Side-chain replacements in a nanobody against a bacterial HIRAN domain-containing protein

The starting design is a nanobody (VHH) of 125 residues, modelled against strands and neighbouring loops of a bacterial HIRAN domain-containing protein.

Target sequence: MKTIYVTITGTDFCCGLDFFRRHDALILKKEPKNEWDREAIAVYREGLGKVGYVANSPKTVLGESYSAGRLYDKIGKKATARVEVITDKGVLCKVKGPFKD

Starting design: AVQLQASGGGFVQPGGSLRLSCAASGFTEPIVLMGWFRQAPGKEREFVSAILLVVGPPYYADSVKGRFTISRDNSKNTVYLQMNSLRAEDTATYYCAAAIGAYVYEDDQSLYNYWGQGTQVTVSS

Predicted complex (target, then binder):
């Protein structure tokens, strides 16, 4: 069974780390028309709206978590994830399967 | 019972190397962060290094960057601290610690829930 972790970044721009708690459910939505990143995956929380993006740079991806680009073709237009660890360098989330090969 | 077992300390000359190990057992909750702290006689316990077990980014105190390397073996719930270019000021009891909480502040002792008994490192001519 495949376990995929991603890093959520840009939280200071949107709402900060104080709004994240372990096991919070998040919605990942692809933004194929994003002018800065064609692999952009926005992150939403019900009741808060957009709370950040899936990290897609070696400077923002924590450890062995997946970048947005690495995740992109493994999910549909939308997927769900769950918060597992909150750090000052990003929020680690487990992406819910199933995943495409 | 929850246990953190630190080992690998010893006596070494300045410039030498040691490798510490910390094995975790008896945990029923996933360990999020494991770290090393040290305390010399008459001083406060200070942060040395930590590693986030889920995805592996390491953290280091400024005083040990470039000389010490932390690594993990998640299959054994074990972390290692490779200590190179040792100096007299590295002499201390080294304590392994583990955190199970969701919030990670690697150098904040109060967030580590479990502590080992320590292993002595002595660097002297």
């Amino acid at each position: 069974m495949k376990t995929i972790y991603v890093t959520i970044t840009g939280t200071d721009f949107c709402c900060g780390l104080d709004f994240f708690r372990r096991h919070d459910a998040l919605i990942l939505k692809k933004e194929p028309k994003n002018e800065w990143d064609r692999e952009a995956i926005a992150v939403y929380r019900e009741g808060l709206g957009k709370v950040g993006y899936v990290a897609n740079s070696p400077k923002t991806v924590l450890g062995e978590s997946y970048s947005a680009g690495r995740l992109y073709d493994k999910i549909g237009k939308k997927a769900t994830a769950r918060v597992e660890v909150i750090t000052d360098k990003g929020v680690l989330c487990k992406v819910k399967g199933p995943f495409k090969d | 019972a929850v246990q953190l077992q630190a080992s690998g300390g010893g006596f070494v000359q300045p410039g030498g190397s040691l490798r510490l190990s910390c094995a975790a057992s008896g945990f029923t909750e996933p360990i999020v962060l494991m770290g090393w702290f040290r305390q010399a006689p008459g001083k406060e316990r200070e942060f040395v290094s930590a590693i986030l077990l889920v995805v592996g980014p390491p953290y280091y105190a400024d005083s040990v960057k470039g000389r010490f390397t932390i690594s993990r073996d998640n299959s054994k719930n074990t972390v290692y601290l490779q200590m190179n270019s040792l100096r007299a000021e590295d002499t201390a009891t080294y304590y392994c610690a583990a955190a199970i909480g969701a919030y990670v502040y690697e150098d904040d002792q109060s967030l580590y829930n479990y502590w080992g008994q320590g292993t002595q490192v002595t660097v002297s001519s």

Numbering is sequential along each chain and follows no antibody scheme. The binder's Val32 in CDR1 and Leu52, Val54 and Val55 in CDR2 cover a largely hydrophobic patch formed by target Tyr5, Val85 and Leu92. Val55 also pairs its backbone with that of target Glu64, which forms a salt bridge with the binder's framework Arg72. In CDR3, Ala102 and Val104 make backbone hydrogen bonds with target Ile86, while the backbones of Ile100 and Gly101 engage target Arg22. All structures and binding effects described here are computed, and none is measured.

Each round makes replacements in the baseline, the best binder design up to that point.

Round 1. Tyrosine 59, which rests against target Lys89, is changed to arginine. Computed binding goes down sharply, and the baseline is kept. The variant cannot be placed reliably on the target. A likely reason is that an aromatic ring suits the hydrocarbon stem of the lysine, whereas arginine brings a like charge close to it.

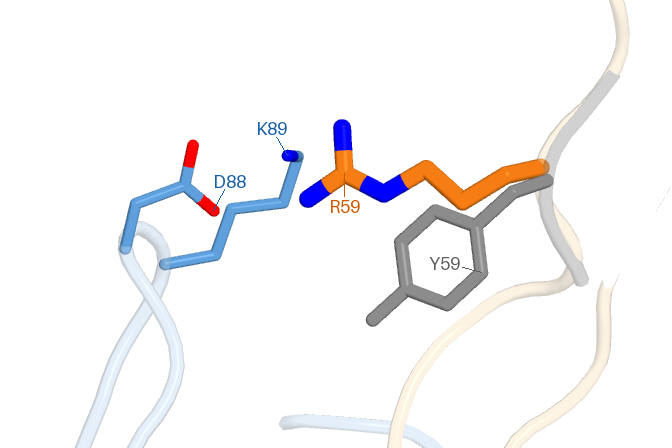
Tyrosine 59 (gray) to arginine (orange), overlaid on the baseline pose, with target Asp88 and Lys89 in blue. Throughout, dashed lines are the polar contacts of just the one model drawn; the text counts only contacts that most of the models share.

Round 2. Valine 55 goes to threonine and alanine 102 to glycine. The valine sits among target Tyr5, Leu92 and the loop from Leu62 to Ser65, and the alanine meets target Arg22 and Ile86. The pair is predicted to bind far worse and is dropped. No dependable pose emerges. Threonine may bury a hydroxyl and glycine may loosen CDR3, but the effects cannot be separated.

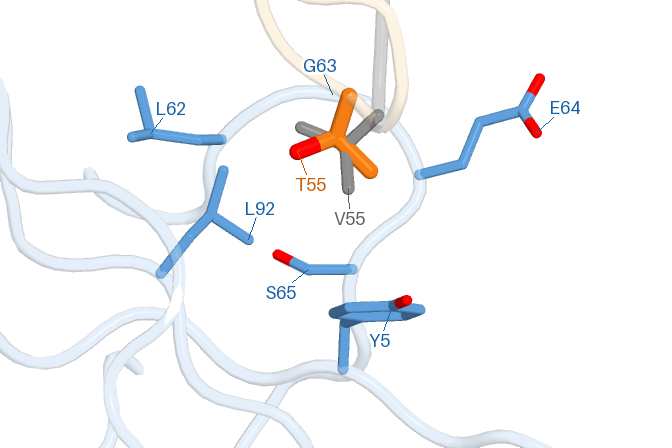
Valine 55 to threonine, with target Tyr5, Leu62 to Ser65, and Leu92.

Round 3. The replacement is tyrosine 103 to arginine. The tyrosine lies against target Ile86 and hydrogen-bonds to the backbone of target Phe20. The modelled interaction gets stronger, and this variant becomes the baseline. Arginine keeps those contacts and adds a hydrogen bond to the backbone of target Leu17. Its long side chain, tipped with hydrogen-bond donors, probably suits the carbonyls of this loop.

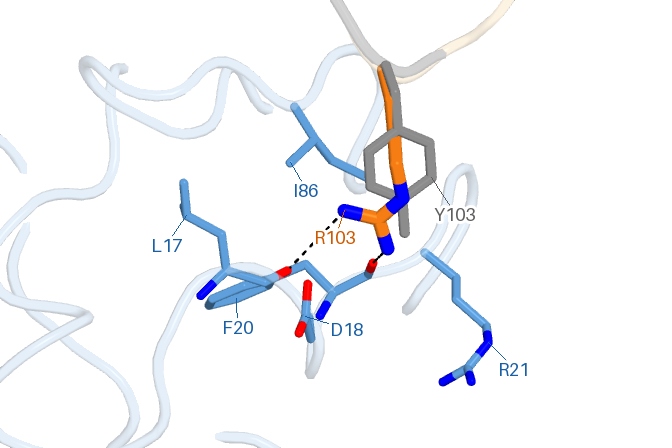
Tyrosine 103 to arginine, with target Leu17, Phe20 and Ile86.

Round 4. Valine 104, which touches target Val85 and Thr87 and pairs its backbone with Ile86, is changed to glycine. Predicted binding is much worse, so valine stays. The variant's position is uncertain. Removing the side chain likely costs both packing and the stiffness that favors strand pairing.

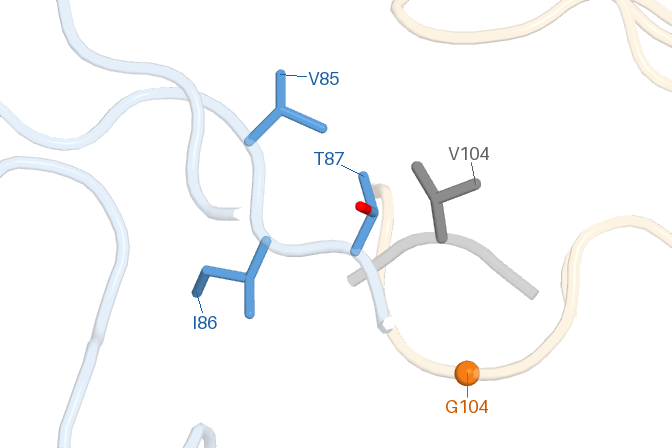
Valine 104 to glycine, overlaid on the baseline pose beside target Val85, Ile86 and Thr87.

Round 5. Arginine 103, in contact with target Leu17, Phe20 and Ile86, goes to threonine. Computed binding goes down, and arginine is retained. Threonine still meets Ile86 but appears too short to reach the loop backbone. New contacts elsewhere, including a salt bridge from binder Glu106 to target Lys89, do not make up the difference.

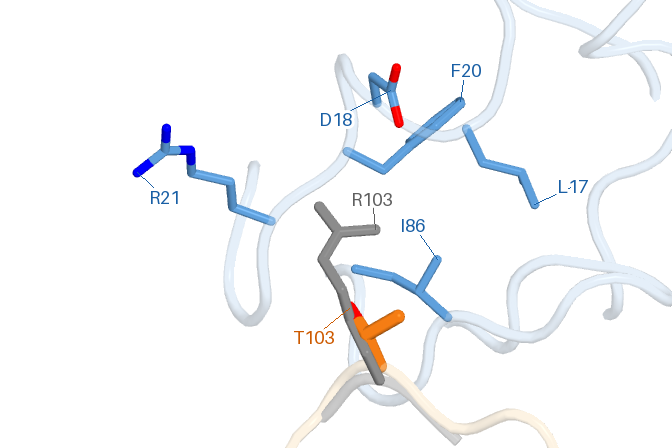
Arginine 103 to threonine, with target Leu17, Phe20 and Ile86.

Round 6. Valine 32, which leans on target Val85, is changed to glutamate. The modelled interaction gets much weaker, and the baseline stands. There is no trustworthy pose, plausibly because a carboxylate is costly to bury against a hydrophobic residue, especially near target Glu84.

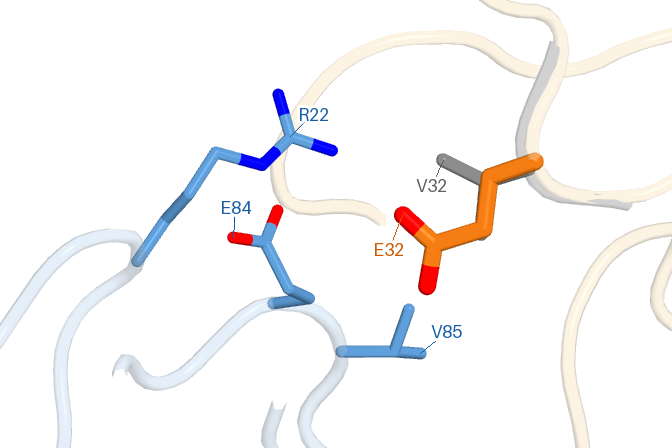
Valine 32 to glutamate, overlaid on the baseline pose near target Arg22, Glu84 and Val85.

Round 7. Tyrosine 59, which in this baseline only grazes target Thr87, goes to serine. The variant is predicted to bind worse and is set aside. Serine makes no lasting contact, although binder Tyr105 now meets target Asp88. So small a lost contact explains little; the ring may also help support CDR2.

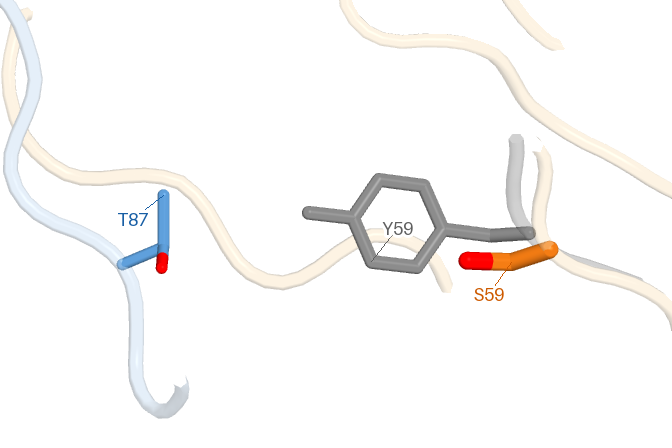
Tyrosine 59 to serine, with target Thr87.

Round 8. Valine 55 to tyrosine is combined with alanine 102 to arginine. The valine contacts target Tyr5, Glu64, Ser65 and Leu92, and the alanine contacts target Arg22 and Ile86. Computed binding falls steeply, and neither replacement is kept. No clear binding mode is found. Tyrosine may overfill its site, or the new arginine may repel target Arg22.

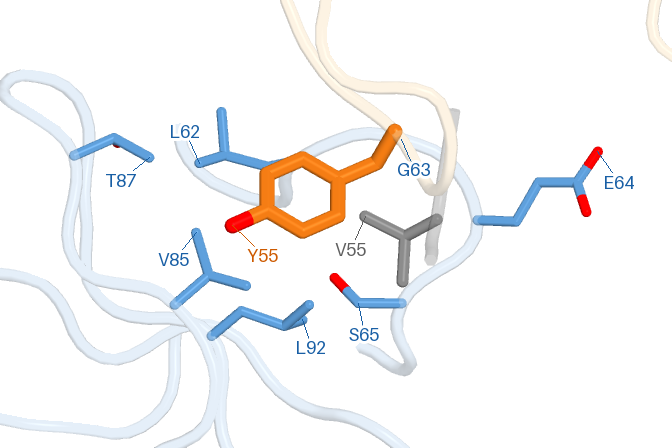
Valine 55 to tyrosine, with target Leu62 to Ser65, Val85 and Leu92.

Round 9. Leucine 52, lying against target Val85 and Leu92, is changed to tyrosine. This design is predicted to bind far worse, so leucine remains. Its placement is unresolved, suggesting that a larger, rigid ring with a polar tip fits this hydrophobic patch poorly.

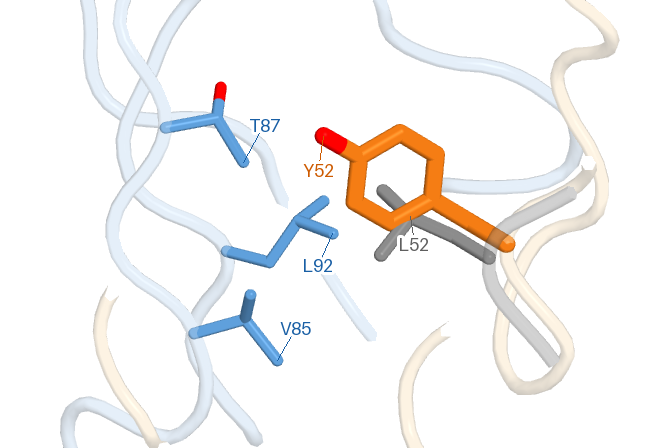
Leucine 52 to tyrosine, with target Val85, Thr87 and Leu92.

Round 10. Glycine 101, in marginal contact with target Arg22, goes to isoleucine. The modelled interaction weakens greatly, and glycine is kept. Isoleucine finds no stable partner, though binder Arg103 gains a salt bridge to target Asp18. The contacts do not account for the loss; CDR3 may need a backbone shape that a branched residue resists.

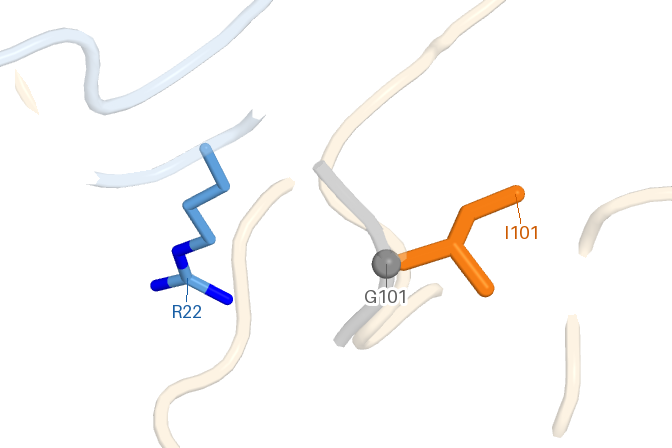
Glycine 101 to isoleucine, with target Arg22.

Round 11. Proline 57, which rests on target Gly63, is changed to histidine. Computed binding goes up, giving a new baseline. Histidine lies against target Leu62 and hydrogen-bonds to the Gly63 backbone, while binder Val55 shifts its packing from target Glu64 to Gly63. The gain probably comes from fuller engagement of this loop.

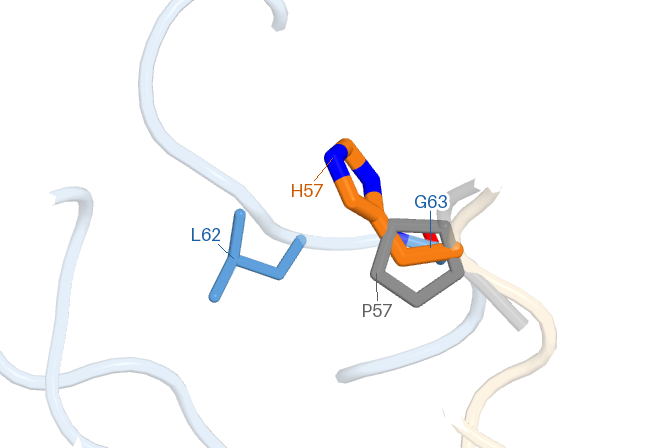
Proline 57 to histidine, with target Leu62 and Gly63.

Round 12. Valine 54, next to target Tyr5, goes to lysine, and alanine 102, next to target Arg22 and Ile86, goes to serine. Predicted binding is about the same, and the baseline is unchanged. Lysine touches target Tyr5 and Leu92, and serine preserves the alanine's contacts. Some packing is gained elsewhere, but binder Ile100 loses its hydrogen bond to Arg22. Both replacements seem tolerated, although opposing effects could cancel.

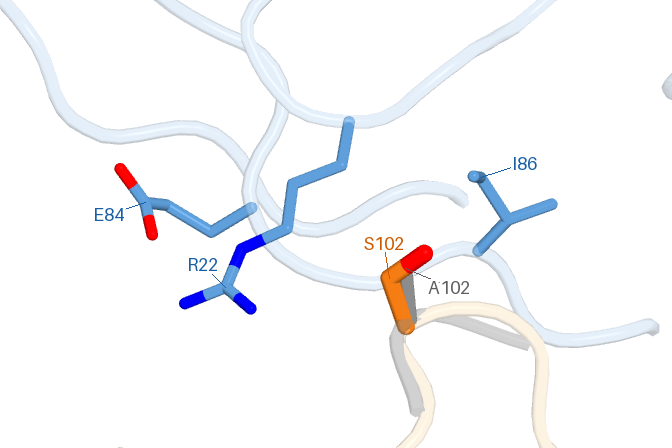
Alanine 102 to serine, with target Arg22, Glu84 and Ile86.

Round 13. Valine 54, still against target Tyr5, is changed to proline. Computed binding holds roughly level, and valine stays. Proline reaches target Leu92 as well as Tyr5, and binder Gly101 and Arg103 gain hydrogen bonds to target Arg22 and Asp18, respectively. Added contacts evidently need not bring a net benefit.

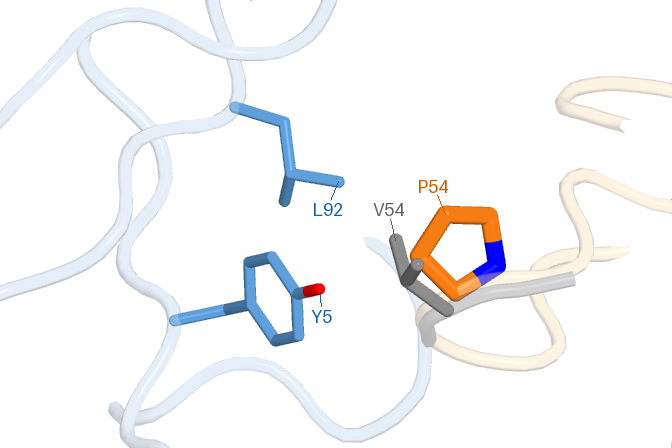
Valine 54 to proline, with target Tyr5 and Leu92.

Round 14. Histidine 57 goes to phenylalanine and tyrosine 105 to arginine. The histidine engages target Leu62 and Gly63, whereas the tyrosine has no consistent target contact. The variant is predicted to bind better, and both replacements enter the baseline. Phenylalanine gives up the hydrogen bond but spans target Leu62, Gly63 and Lys89, while Arg105 has no steady partner. Binder Tyr59 regains Lys89, and Gly101 bonds to target Arg22. Broader ring packing is a plausible cause, but a contribution from Arg105 cannot be excluded.

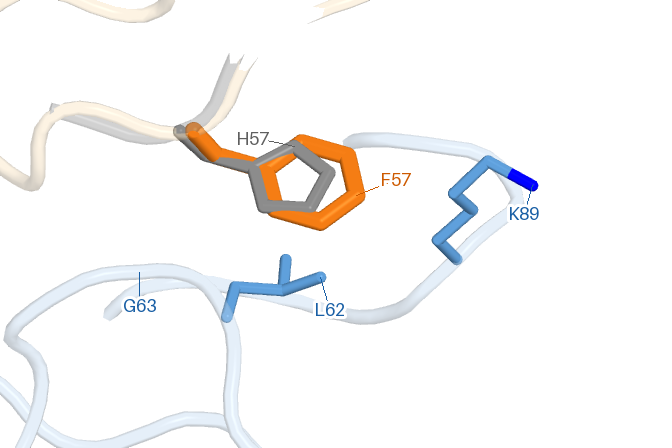
Histidine 57 to phenylalanine, with target Leu62, Gly63 and Lys89.

Round 15. Valine 54, touching target Tyr5, is changed to isoleucine. The modelled interaction is about as strong as before, and the replacement is not adopted. Isoleucine extends the contact to target Leu92, but extra hydrophobic bulk appears to matter little here.

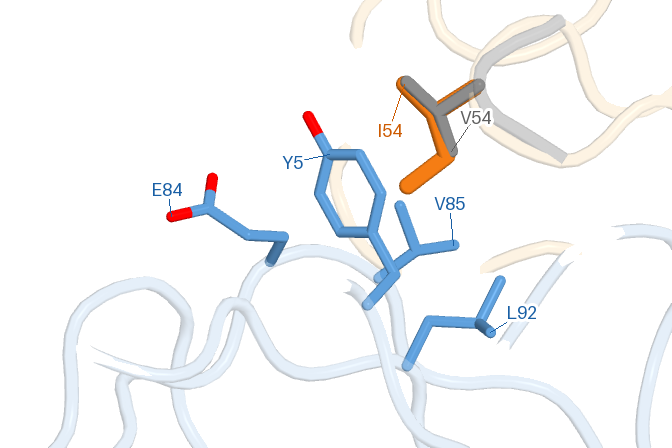
Valine 54 to isoleucine, with target Tyr5, Glu84, Val85 and Leu92.

Round 16. Valine 32 to tryptophan is paired with valine 55 to arginine. The former valine covers target Val85, and the latter nestles among target Tyr5, Glu64, Ser65 and Leu92. Computed binding drops a long way, and both valines are retained. The complex has no well-defined arrangement. Either large side chain could crowd the interface, and neither can be singled out.

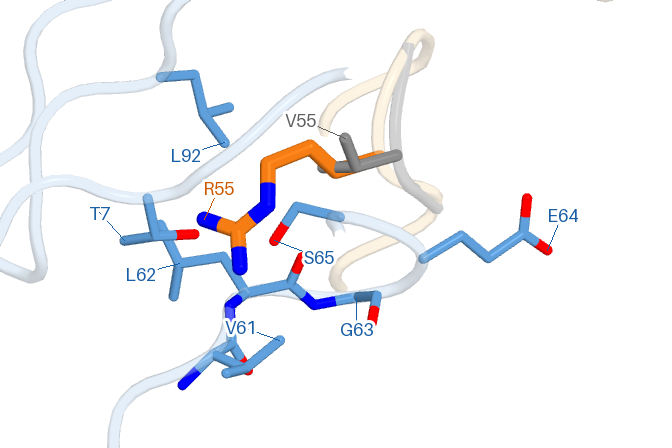
Valine 55 to arginine, overlaid on the baseline pose with target Thr7, Val61 to Ser65, and Leu92.

Round 17. Valine 55, in the same site by target Tyr5 and Leu92, goes to lysine, and phenylalanine 57, on target Leu62, Gly63 and Lys89, goes to asparagine. The pair is predicted to bind much worse and is discarded. No reliable pose is obtained. Burying a charge and losing the ring's packing are both possible causes.

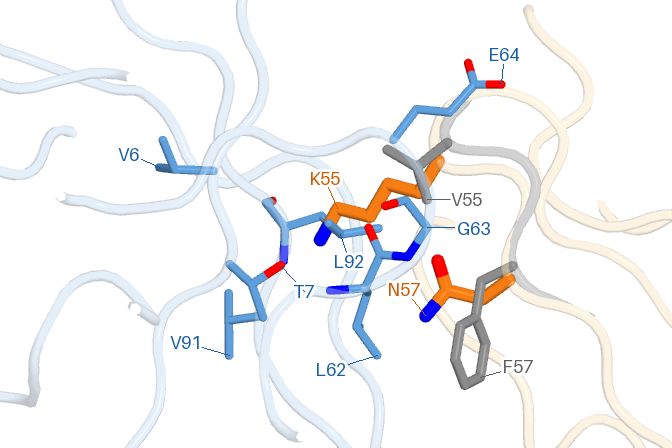
Valine 55 to lysine and phenylalanine 57 to asparagine, overlaid on the baseline pose with target Leu62, Gly63, Glu64 and Leu92.

Round 18. Alanine 102 is changed to tryptophan and valine 104 to tyrosine. Both original residues pair with the backbone of target Ile86, and they touch target Arg22 and Thr87, respectively. The modelled interaction gets far weaker, leaving the baseline in place. Tryptophan keeps its backbone bond and contacts target Arg21, Arg22 and Ile86, but tyrosine loses its own and lies on target Val85. Binder Ile100 and Gly101 also release Arg22. Despite a new salt bridge from Arg103 to target Asp18, the combined bulk seems to disturb the seating of CDR3.

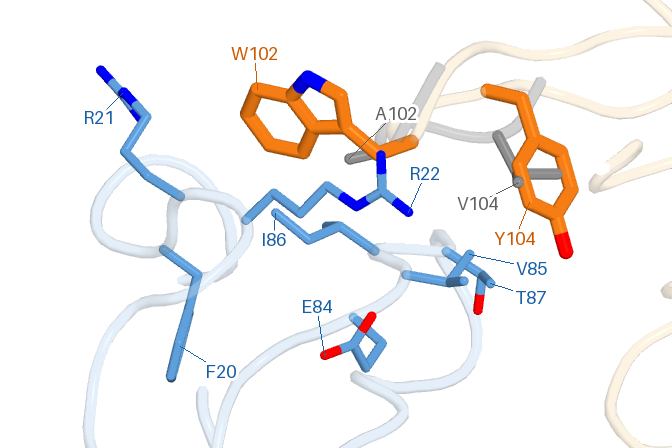
Alanine 102 to tryptophan and valine 104 to tyrosine, with target Phe20 to Arg22 and Glu84 to Thr87.

Round 19. Valine 54, beside target Tyr5, is changed to proline in the current baseline. Computed binding is essentially unchanged, and valine is kept. Proline maintains the Tyr5 contact, while binder Leu52, Val55 and Arg103 pick up target Leu92, Leu62 and Asp18, respectively. The position again appears permissive.

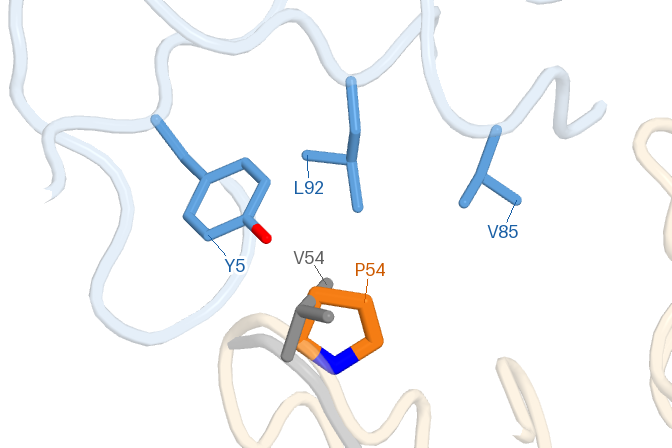
Valine 54 to proline, with target Tyr5, Val85 and Leu92.

The best design overall comes from round 14. Relative to the start, it carries proline 57 to phenylalanine, tyrosine 103 to arginine and tyrosine 105 to arginine. It is predicted to bind far better than the starting design, and its interface is modelled with confidence.

Final design: AVQLQASGGGFVQPGGSLRLSCAASGFTEPIVLMGWFRQAPGKEREFVSAILLVVGFPYYADSVKGRFTISRDNSKNTVYLQMNSLRAEDTATYYCAAAIGARVREDDQSLYNYWGQGTQVTVSS

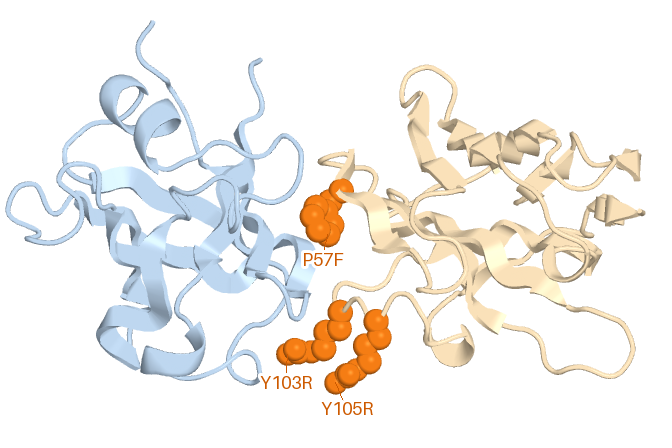
The final complex, with the target in pale blue, the binder in pale orange and the side chains that differ from the start as orange spheres.

Against this target, the predictions favor aliphatic side chains on the patch around target Tyr5, Val85 and Leu92: valine at binder positions 32 and 55 and leucine at 52. Glutamate at 32 and tyrosine at 52 are strongly disfavored, as is every variant altered at 55, although that position is only ever changed alongside another. They also favor a CDR3 whose backbone pairs with target Ile86 and reaches Arg22, with glycine at 101, a small residue such as alanine or serine at 102, and valine at 104.

Around this core, the predictions favor aromatic rings at binder positions 57 and 59, toward target Leu62, Gly63 and Lys89. Arginine is preferred at 103, where it bonds to the backbone of target Phe20 despite the nearby positive charge of target Arg21. Binder position 54 accepts varied side chains, and the role of Arg105 is unresolved. The changes to avoid, on these predictions, are added bulk or charge in the close-fitting core, loss of the side chain at 104, and extra contacts obtained at the expense of backbone pairing.